Recognition of UDP-2,3-diacylglucosamine hydrolase by a nanobody

A phenylalanine on a strand of UDP-2,3-diacylglucosamine hydrolase, together with a tyrosine, a leucine and a proline, forms a hydrophobic patch bordered by polar and charged side chains. This surface is the target of a 123-residue nanobody. Every structure and binding outcome described here is computed, and none is measured.

Target sequence: MQRFFIADIHLNDNEPVITTGFLAFIEKLPESCELYILGDLFDYWIGDDEYSSLHQKIAGALSDLSRRGINVFFIHGNRDFLIGQHFAEQCQMQILPELSLIDKKSSPLLVLHGDLLCTDDKSYQKFRRKMHNHWLQRLFLMLPMMIRRKIANKLRGESQQYNSRKSEKIMDVNQQAVSTMMQQFQAHTMIHGHTHKPAIHSFKINNIEVKRMVLGAWHDGINFIFQDSQGRFQLYLLSLNINELITTFDQSILNKA

Starting nanobody: QLQLVETGGGLVKPGGSLRLSCVVSGFTLSRRTMAWVRQAPGKELEWVSSIIVSLEIDYYEDSVKGRFTISTDNAKNTLYLQMSSLKPEDTAVYYCARLPRGAYPYTLSFDHWGQGTQVTVSS

A model of the two together, with the target as the first chain:
Amino acid sequence: MQRFFIADIHLNDNEPVITTGFLAFIEKLPESCELYILGDLFDYWIGDDEYSSLHQKIAGALSDLSRRGINVFFIHGNRDFLIGQHFAEQCQMQILPELSLIDKKSSPLLVLHGDLLCTDDKSYQKFRRKMHNHWLQRLFLMLPMMIRRKIANKLRGESQQYNSRKSEKIMDVNQQAVSTMMQQFQAHTMIHGHTHKPAIHSFKINNIEVKRMVLGAWHDGINFIFQDSQGRFQLYLLSLNINELITTFDQSILNKA
Amino acid sequence: QLQLVETGGGLVKPGGSLRLSCVVSGFTLSRRTMAWVRQAPGKELEWVSSIIVSLEIDYYEDSVKGRFTISTDNAKNTLYLQMSSLKPEDTAVYYCARLPRGAYPYTLSFDHWGQGTQVTVSS
Repeated sequence: MQRFFIADIHLNDNEPVITTGFLAFIEKLPESCELYILGDLFDYWIGDDEYSSLHQKIAGALSDLSRRGINVFFIHGNRDFLIGQHFAEQCQMQILPELSLIDKKSSPLLVLHGDLLCTDDKSYQKFRRKMHNHWLQRLFLMLPMMIRRKIANKLRGESQQYNSRKSEKIMDVNQQAVSTMMQQFQAHTMIHGHTHKPAIHSFKINNIEVKRMVLGAWHDGINFIFQDSQGRFQLYLLSLNINELITTFDQSILNKA
Repeated sequence: QLQLVETGGGLVKPGGSLRLSCVVSGFTLSRRTMAWVRQAPGKELEWVSSIIVSLEIDYYEDSVKGRFTISTDNAKNTLYLQMSSLKPEDTAVYYCARLPRGAYPYTLSFDHWGQGTQVTVSS
């Protein structure tokens, strides 16, 4: 089984180059692979009932993957946690729990968005607990669309101002939280996004070698993690140049025999 | 069209075992999240176990964890629930159900379910 992991695409109407790159990436996926979207597919989400030509275009492209035998999995991010059942059905994608353990019986792989690991950012963790309150989500979704937009815009502005004041250490993952979570799930490999710091980190937990692989944001270029049919992982960090994407797939991924 | 047919229920003594089967038709089992739910007489529907079939990720309600095992045979389009160490409180009608794509595996939000099979645990 070939697998592709992406996160932090942050699709929005103001950056069509990201949309073009995403659609090109989707088109190049091999038949019968798996695609994991580890959150923040969209820059923000205020309900499945918001009409958007961008949402329709993306849902159509993701839905078309189903006809190619490709399974699409989605984990909520901190910006699109309100994606619900209607949009998931439009995309033909399966929403996974926030913490999902893949290949549990062979080579356990833990996948998540990554915001849960940023425990040093106490203000964000308090805000996150509020956002995951089911009653508050239901009340918010009952509001008229214009009010939802005003609330989202205000919260986004406050988050940007707060984040500009924090040190990068506070906004990164906490290493103890990483180790605790990997031990809890008995996972030797973790893939996440959120921090926008793409890298492969190797370290030891109880003398066992483990890896934490981090996805980057798509405003910095097309990036993804590929797992080949032998279970080997590779991080790709490409520009938003479609020709580079096509060349990489044709030479490195599709022609790997 | 879409059908889910449960079998394998019956009467069993406490501590005994049963295996429930659910043969599905009209959709591909391996592309969906499937669940077992139960309803005891006069009680509300209770979620028992779920599986994201393509990923083989299984989930269990706390009272059945370690005693029940959910599995699939994708070639036969069949979902299983292996029940062991059965207790009288496990007595219920057991339903095979399919989840919507946007539903978490532990929800009671189903788009299709079967007729059910009776499991009775009694001396």

Residues are numbered sequentially along each chain, without an antibody scheme. Each candidate is made by editing the current lead, initially the starting nanobody.

The first candidate carries Tyr104Arg in CDR3, where the tyrosine hydrogen-bonds to target His76 and lies against Ile95, Leu96 and Pro97. The variant is predicted to bind far less strongly than the current lead. No reliable placement emerges, perhaps because arginine cannot replace a ring on this nonpolar loop.

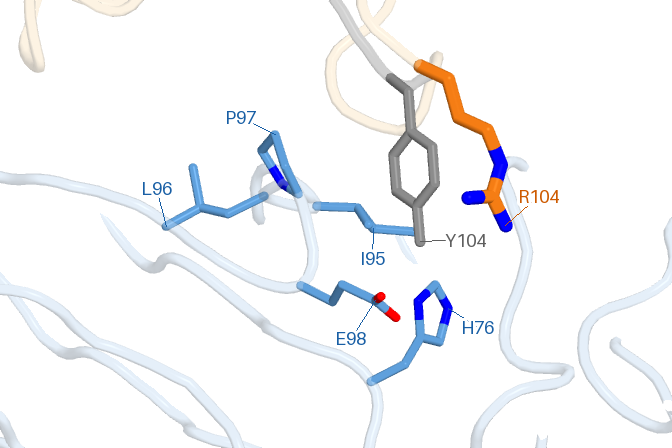
Tyr104Arg near target His76, Ile95, Leu96 and Pro97, with the old side chain gray, the new one orange and target residues blue. Each close-up shows one of several predicted models, with close polar atoms joined by dashes; the discussion ignores those that don't recur across predictions.

Gly102Ala adds a methyl group to a CDR3 residue that grazes target Gln85, Ala88 and Ile95. Set against the current lead, the variant is a weaker predicted binder. Its position is uncertain; the methyl may not fit the loop as presently arranged.

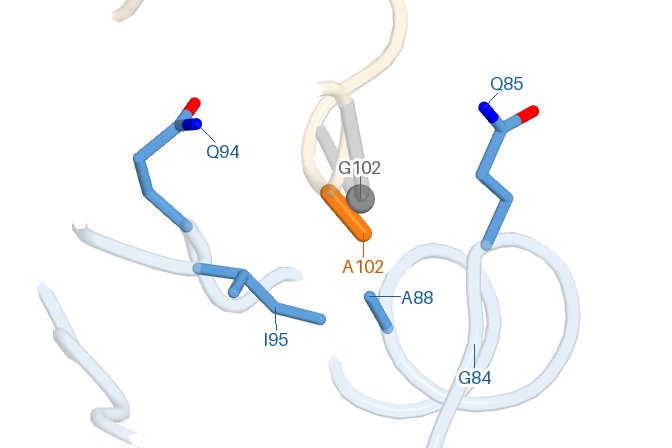
Gly102Ala laid onto the earlier pose, near target Gln85, Ala88 and Ile95.

Arg32Trp/Asp58Ser/Tyr104His replaces the same tyrosine, along with residues that brush target Glu89 and Lys104, respectively. The candidate behaves in the prediction as a severely compromised binder. It has no well-defined pose. Losing the tyrosine is a plausible cause, though the edits cannot be separated.

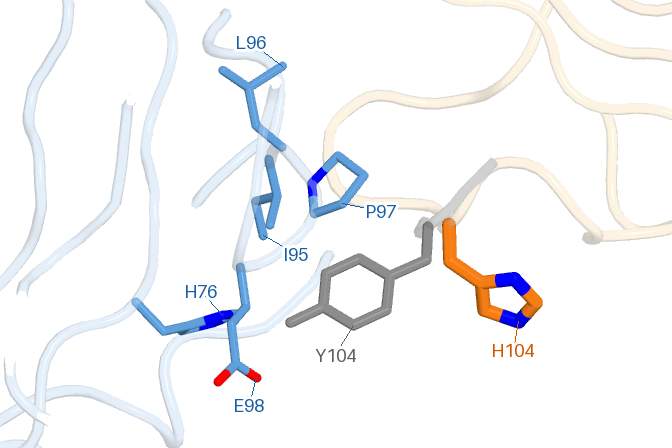
Tyr104His beside target His76, Ile95, Leu96 and Pro97.

Arg31Ser/Ser54Gly/Gly102Ala/Tyr104Arg combines the two single edits with changes at Arg31, which hydrogen-bonds to target Ser66 and Asn71, and Ser54, which skims Glu34, Asn71 and Phe73. Its predicted affinity comes out ahead, and it becomes the current lead. The nanobody shifts: its Ala102 meets target Gln92 and Met93 and bonds through its backbone to Gln85, against which binder Arg104 also rests. Binder Arg101 trades its contacts with target Glu89 and Gln92 for a hydrogen bond to Asn71. Two edits that are unfavorable alone are thus accommodated, possibly because smaller residues at 31 and 54 permit a different seating.

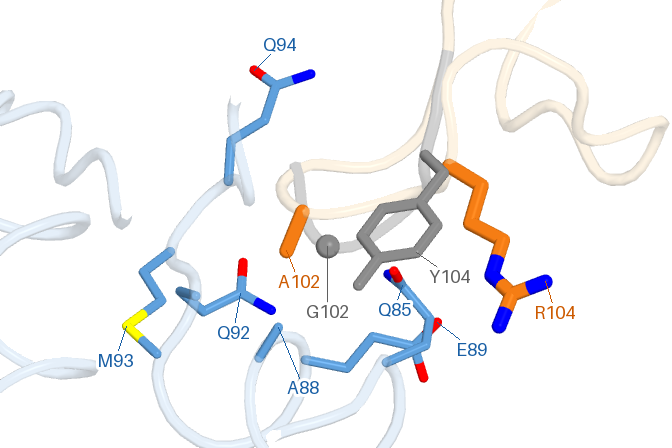
Gly102Ala and Tyr104Arg near target Gln85, Gln92 and Met93, with the old binder laid onto the new pose.

Ile52His/Tyr59Phe/Arg101Asn/Arg104Leu alters, in order, packing against target Gln94, a faint contact with Pro97, the bond to Asn71 and packing against Gln85. With these edits, the complex is expected to be far less stable. No dependable structure results. Asparagine may lack the reach of arginine, but any of the edits could contribute.

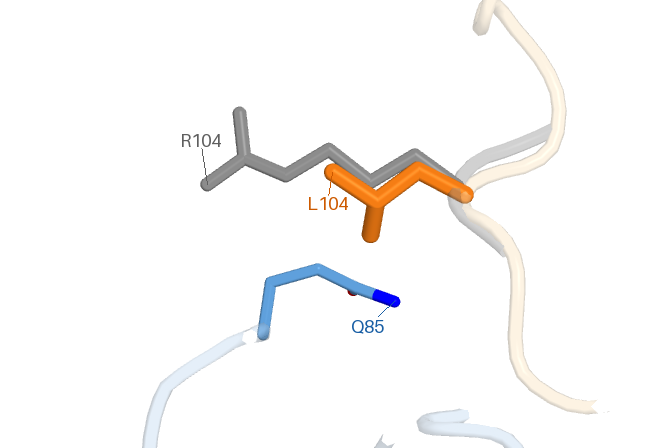
Arg104Leu laid onto the earlier pose, beside target Gln85.

Ser109Asp changes a CDR3 residue with no lasting target contact. Following this edit, predicted binding is greatly reduced. The nanobody cannot be placed reliably, and the contacts offer no explanation.

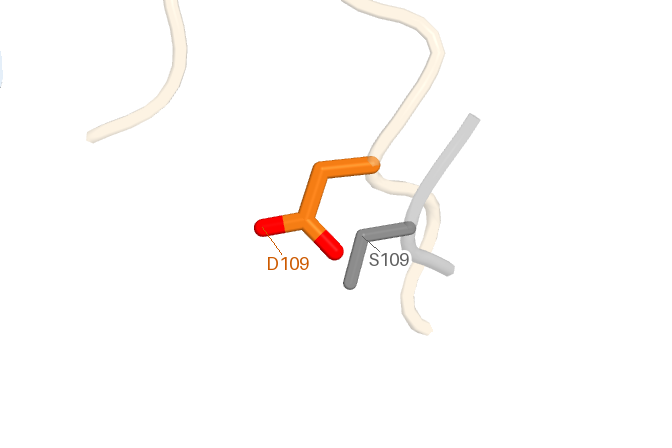
Ser109Asp, with no target residue close enough to be drawn.

Ile52Trp/Glu56Asp/Arg101Gln changes the residues lying against target Gln94 and Lys105 and the one bonded to Asn71. The variant is predicted to bind far less strongly than the current lead. Its pose is unresolved; tryptophan may crowd the interface, while the shorter side chains may miss their partners.

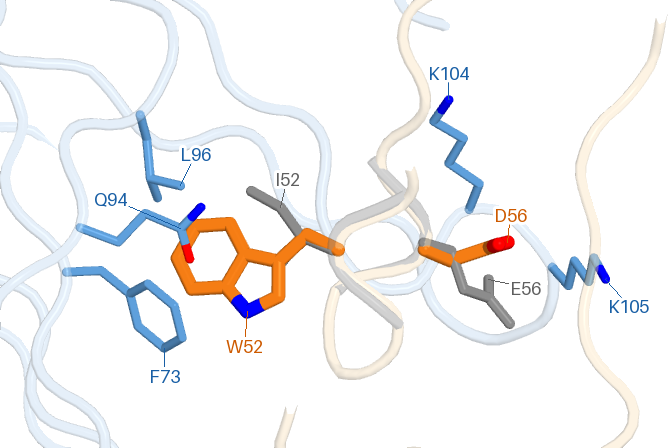
Ile52Trp and Glu56Asp laid onto the earlier pose, near target Phe73, Gln94 and Lys105.

Glu56Arg reverses the charge of the CDR2 residue resting on target Lys105. Set against the current lead, this is a much weaker predicted binder. The arginine forms a salt bridge with target Asp103 but approaches the positive Arg3, and the pose shifts, breaking the bond from binder Arg101 to target Asn71. Repulsion and rearrangement probably outweigh the new ion pair.

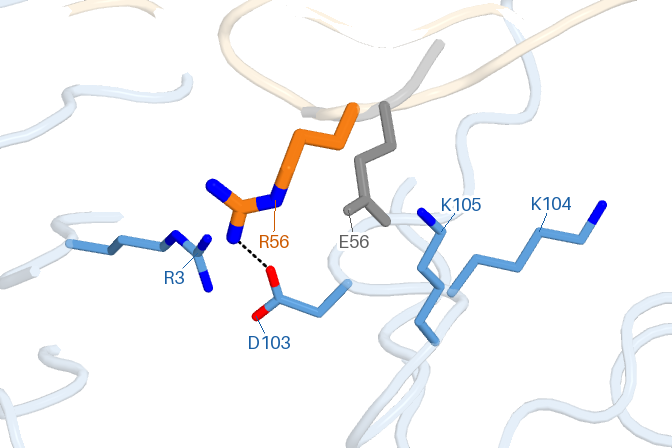
Glu56Arg among target Arg3, Asp103, Lys104 and Lys105.

In Leu55Lys/Ile57Leu/Arg101Leu, the outgoing Leu55 nestles among target Tyr36, Phe73, Leu96 and Ile102, Ile57 grazes Leu96, Ser100 and Leu101, and Arg101 bonds to Asn71. The candidate is modelled as a severely compromised binder. It finds no clear seat, plausibly because a charge enters the hydrophobic patch while a hydrogen-bonding side chain is lost.

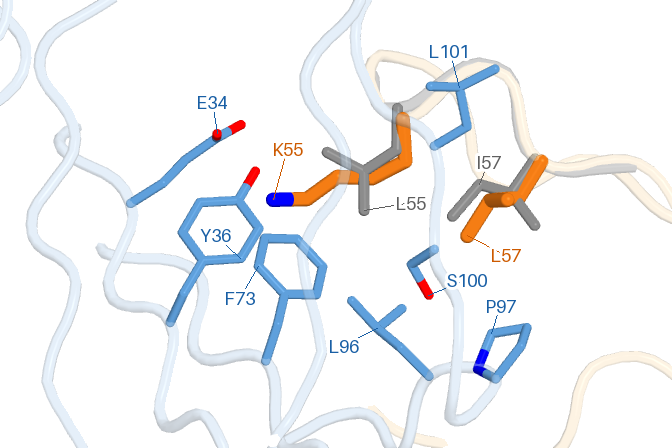
Leu55Lys and Ile57Leu laid onto the earlier pose, near target Tyr36, Phe73 and Leu96.

Thr28Pro/Leu55Pro/Ala103Gln changes that same leucine, a CDR1 threonine without steady contact, and an alanine lightly touching target Gln85 and Gln94. Its predicted affinity comes out far ahead, and it becomes the current lead. Binder Pro55 keeps contact with target Phe73 and Ile102 and adds a backbone-to-backbone hydrogen bond with Asp103. The backbones of binder Gly54 and Gln103 bond to target Arg3 and Gln94, respectively. Proline may hold CDR2 in a shape suited to such pairing while remaining nonpolar, although its contribution is not isolated.

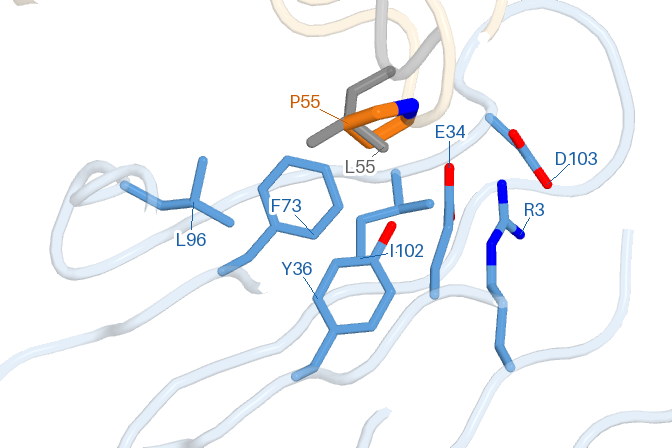
Leu55Pro beside target Tyr36, Phe73, Ile102 and Asp103.

Gly54Glu gives a side chain to the residue whose backbone bonds to target Arg3. With this edit, the complex is expected to be far less stable. No trustworthy pose remains. The turn may need glycine's conformational freedom, or nearby target Glu34 may repel the carboxylate.

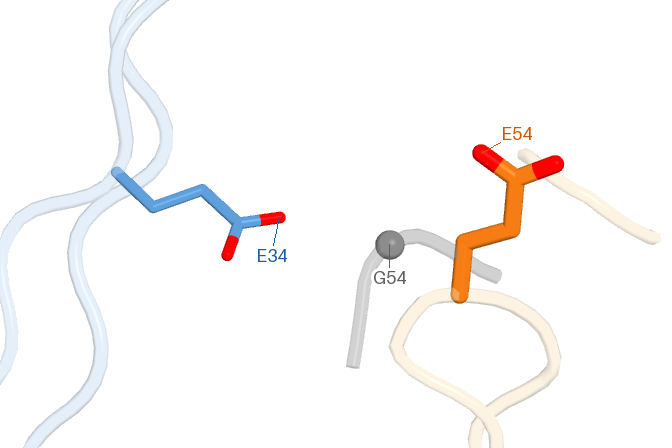
Gly54Glu beside target Glu34.

Pro55Ser/Ala102Gly/Gln103Pro/Pro105Gly replaces the proline on target Phe73 and Ile102, the alanine contacting Gln85, Glu89, Gln92 and Met93, the glutamine bonded to Gln94, and a proline that just reaches Gln94. Following these edits, predicted binding is greatly reduced. The arrangement is undefined; serine probably covers the patch poorly, and the glycines may loosen CDR3.

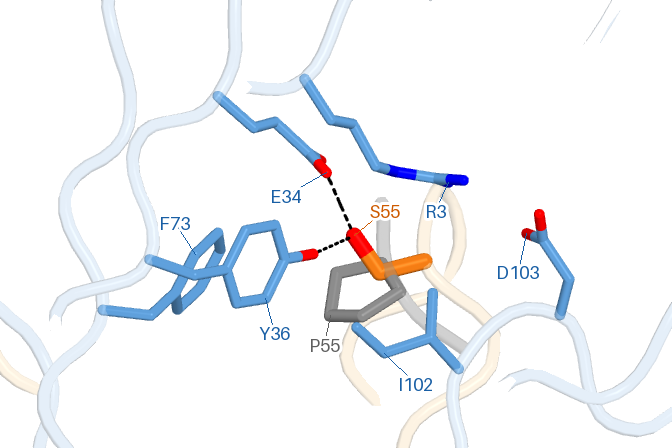
Pro55Ser near target Tyr36, Phe73, Ile102 and Asp103.

Ile57Val/Arg101Lys/Ala102Pro/Arg104Ser edits the residue lying on target Leu96 and three CDR3 residues whose partners include Asn71, Gln85 and Met93. The variant is predicted to bind far less strongly than the current lead. Val57 still reaches target Leu96 and adds Pro97, but the new CDR3 residues make only glancing contacts. Their lost hydrogen bonds and packing are the likely cost.

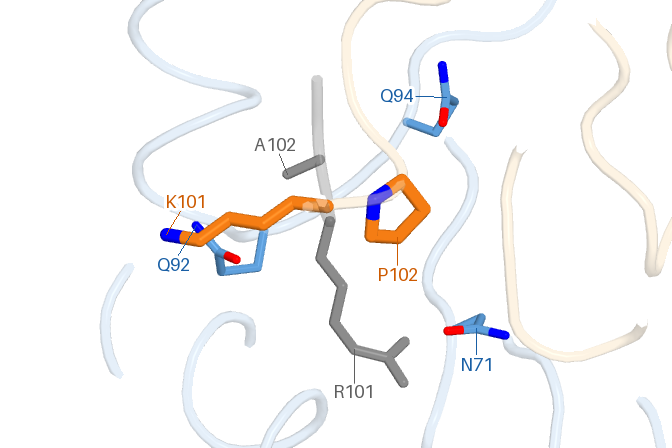
Ala102Pro and Arg101Lys near target Asn71, Gln92 and Gln94, with the old binder laid onto the new pose.

Gln103Asn shortens a residue whose backbone bonds to target Gln94. Set against the current lead, the variant is a weaker predicted binder. That bond survives, but binder Ala102 loses its packing against target Met93, suggesting an indirect effect on how the loop sits.

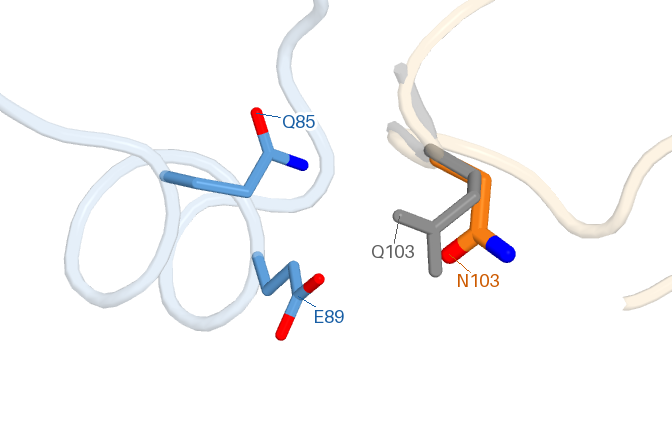
Gln103Asn near target Gln85 and Glu89.

Ile57Met exchanges the branched CDR2 side chain on target Leu96 for a longer, unbranched one. The candidate is modelled as an improved binder and becomes the current lead. Methionine extends to target Pro97, Ser100 and Leu101, and its flexible reach probably suits this edge of the patch. As the pose shifts, binder Ser30 takes over from Ser31 in bonding to target Asn71, and binder Arg32 forms a salt bridge with target Glu89.

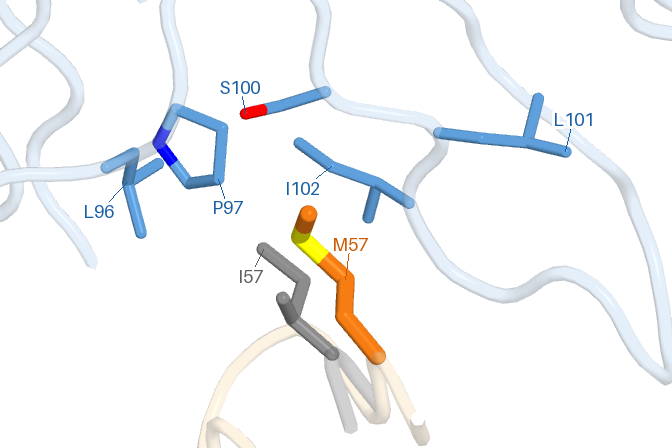
Ile57Met beside target Leu96, Pro97, Ser100 and Leu101.

Arg32Tyr/Glu56Arg/Tyr59Phe/Pro105Val changes that bridging arginine, a glutamate near target Asp103, a tyrosine grazing Pro97 and a proline resting on it. Predicted affinity comes out far behind that of the current lead. The nanobody adopts a different pose, with Phe59 against target Lys28 and Ile242 and neither Tyr32 nor Arg56 in steady contact. Losing the salt bridge may compound the charge reversal at 56.

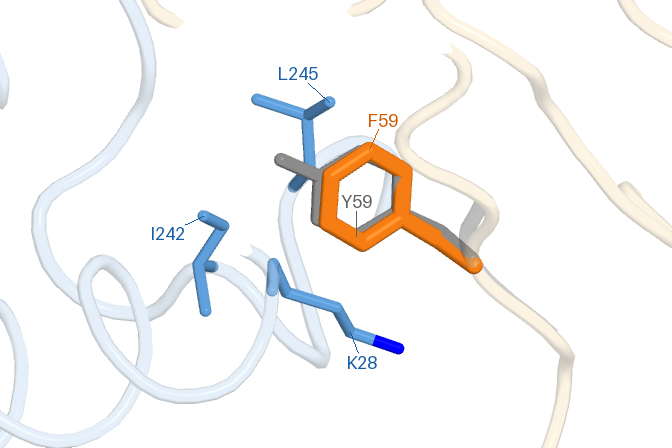
Tyr59Phe near target Lys28, Ile242 and Leu245, with the old binder laid onto the new pose.

Ser30Tyr/Ser31His/Pro55His/Pro105Tyr replaces the serine bonded to target Asn71, its lightly contacting neighbor, and the prolines on Phe73 and Pro97. With these edits, the complex is expected to be far less stable. No settled pose appears, perhaps because the aromatic rings are too bulky for these positions.

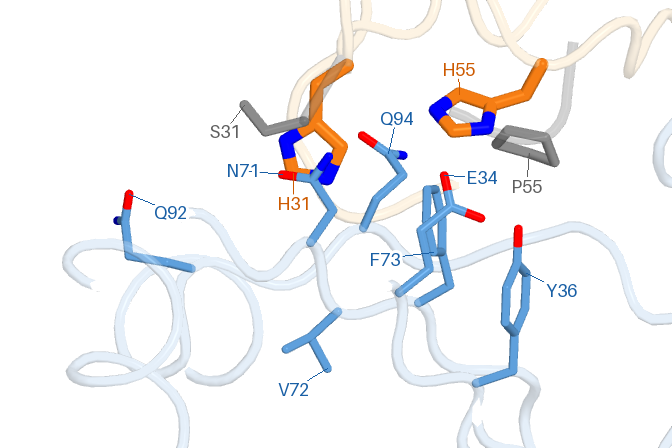
Pro55His and Ser31His near target Tyr36, Asn71, Phe73 and Gln94.

The best design overall is the Ile57Met candidate, which carries Thr28Pro/Arg31Ser/Ser54Gly/Leu55Pro/Ile57Met/Gly102Ala/Ala103Gln/Tyr104Arg and is predicted to bind far better than the starting nanobody.

Final sequence: QLQLVETGGGLVKPGGSLRLSCVVSGFPLSSRTMAWVRQAPGKELEWVSSIIVGPEMDYYEDSVKGRFTISTDNAKNTLYLQMSSLKPEDTAVYYCARLPRAQRPYTLSFDHWGQGTQVTVSS

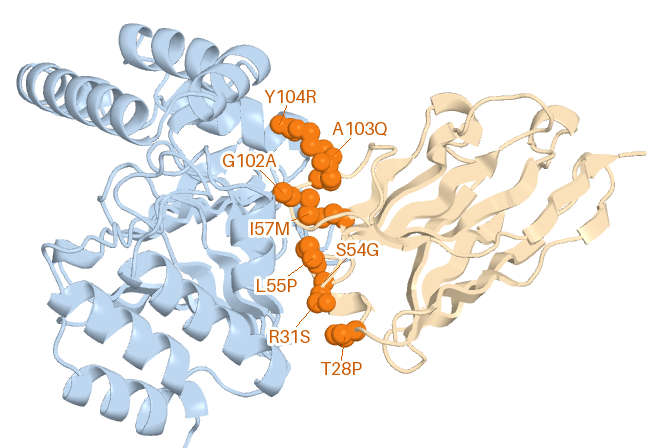
The final complex, with the target pale blue, the binder pale orange and side chains that differ from the start as orange spheres.

The predictions favor a nonpolar CDR2 over the target's hydrophobic patch: Pro55 on Tyr36, Phe73 and Ile102 with its backbone paired to Asp103, Ile52 on Leu96 and Pro97, and Met57 reaching Ser100 and Leu101. At the polar border, binder Ser30 and Thr33 hydrogen-bond to target Asn71 and Gln94, while binder Arg32 and Arg101 form salt bridges with Glu89. Arg101 also lies along target Gln92 and Met93 and pairs backbones with Ile95, although it is never edited alone. Beside it, a small binder Ala102 meets target Gln85, binder Pro105 covers target Pro97, and glutamine is preferred to asparagine at 103.

The predictions disfavor an acid at binder position 54 or 109 and arginine at 56. Less directly, combined edits argue against polar or charged residues at 55, aromatic rings at 52 and replacing Arg101. Alanine at 102 and arginine at 104 are favored only as part of a joint change, so each side chain is best chosen for the pose that its neighbors allow.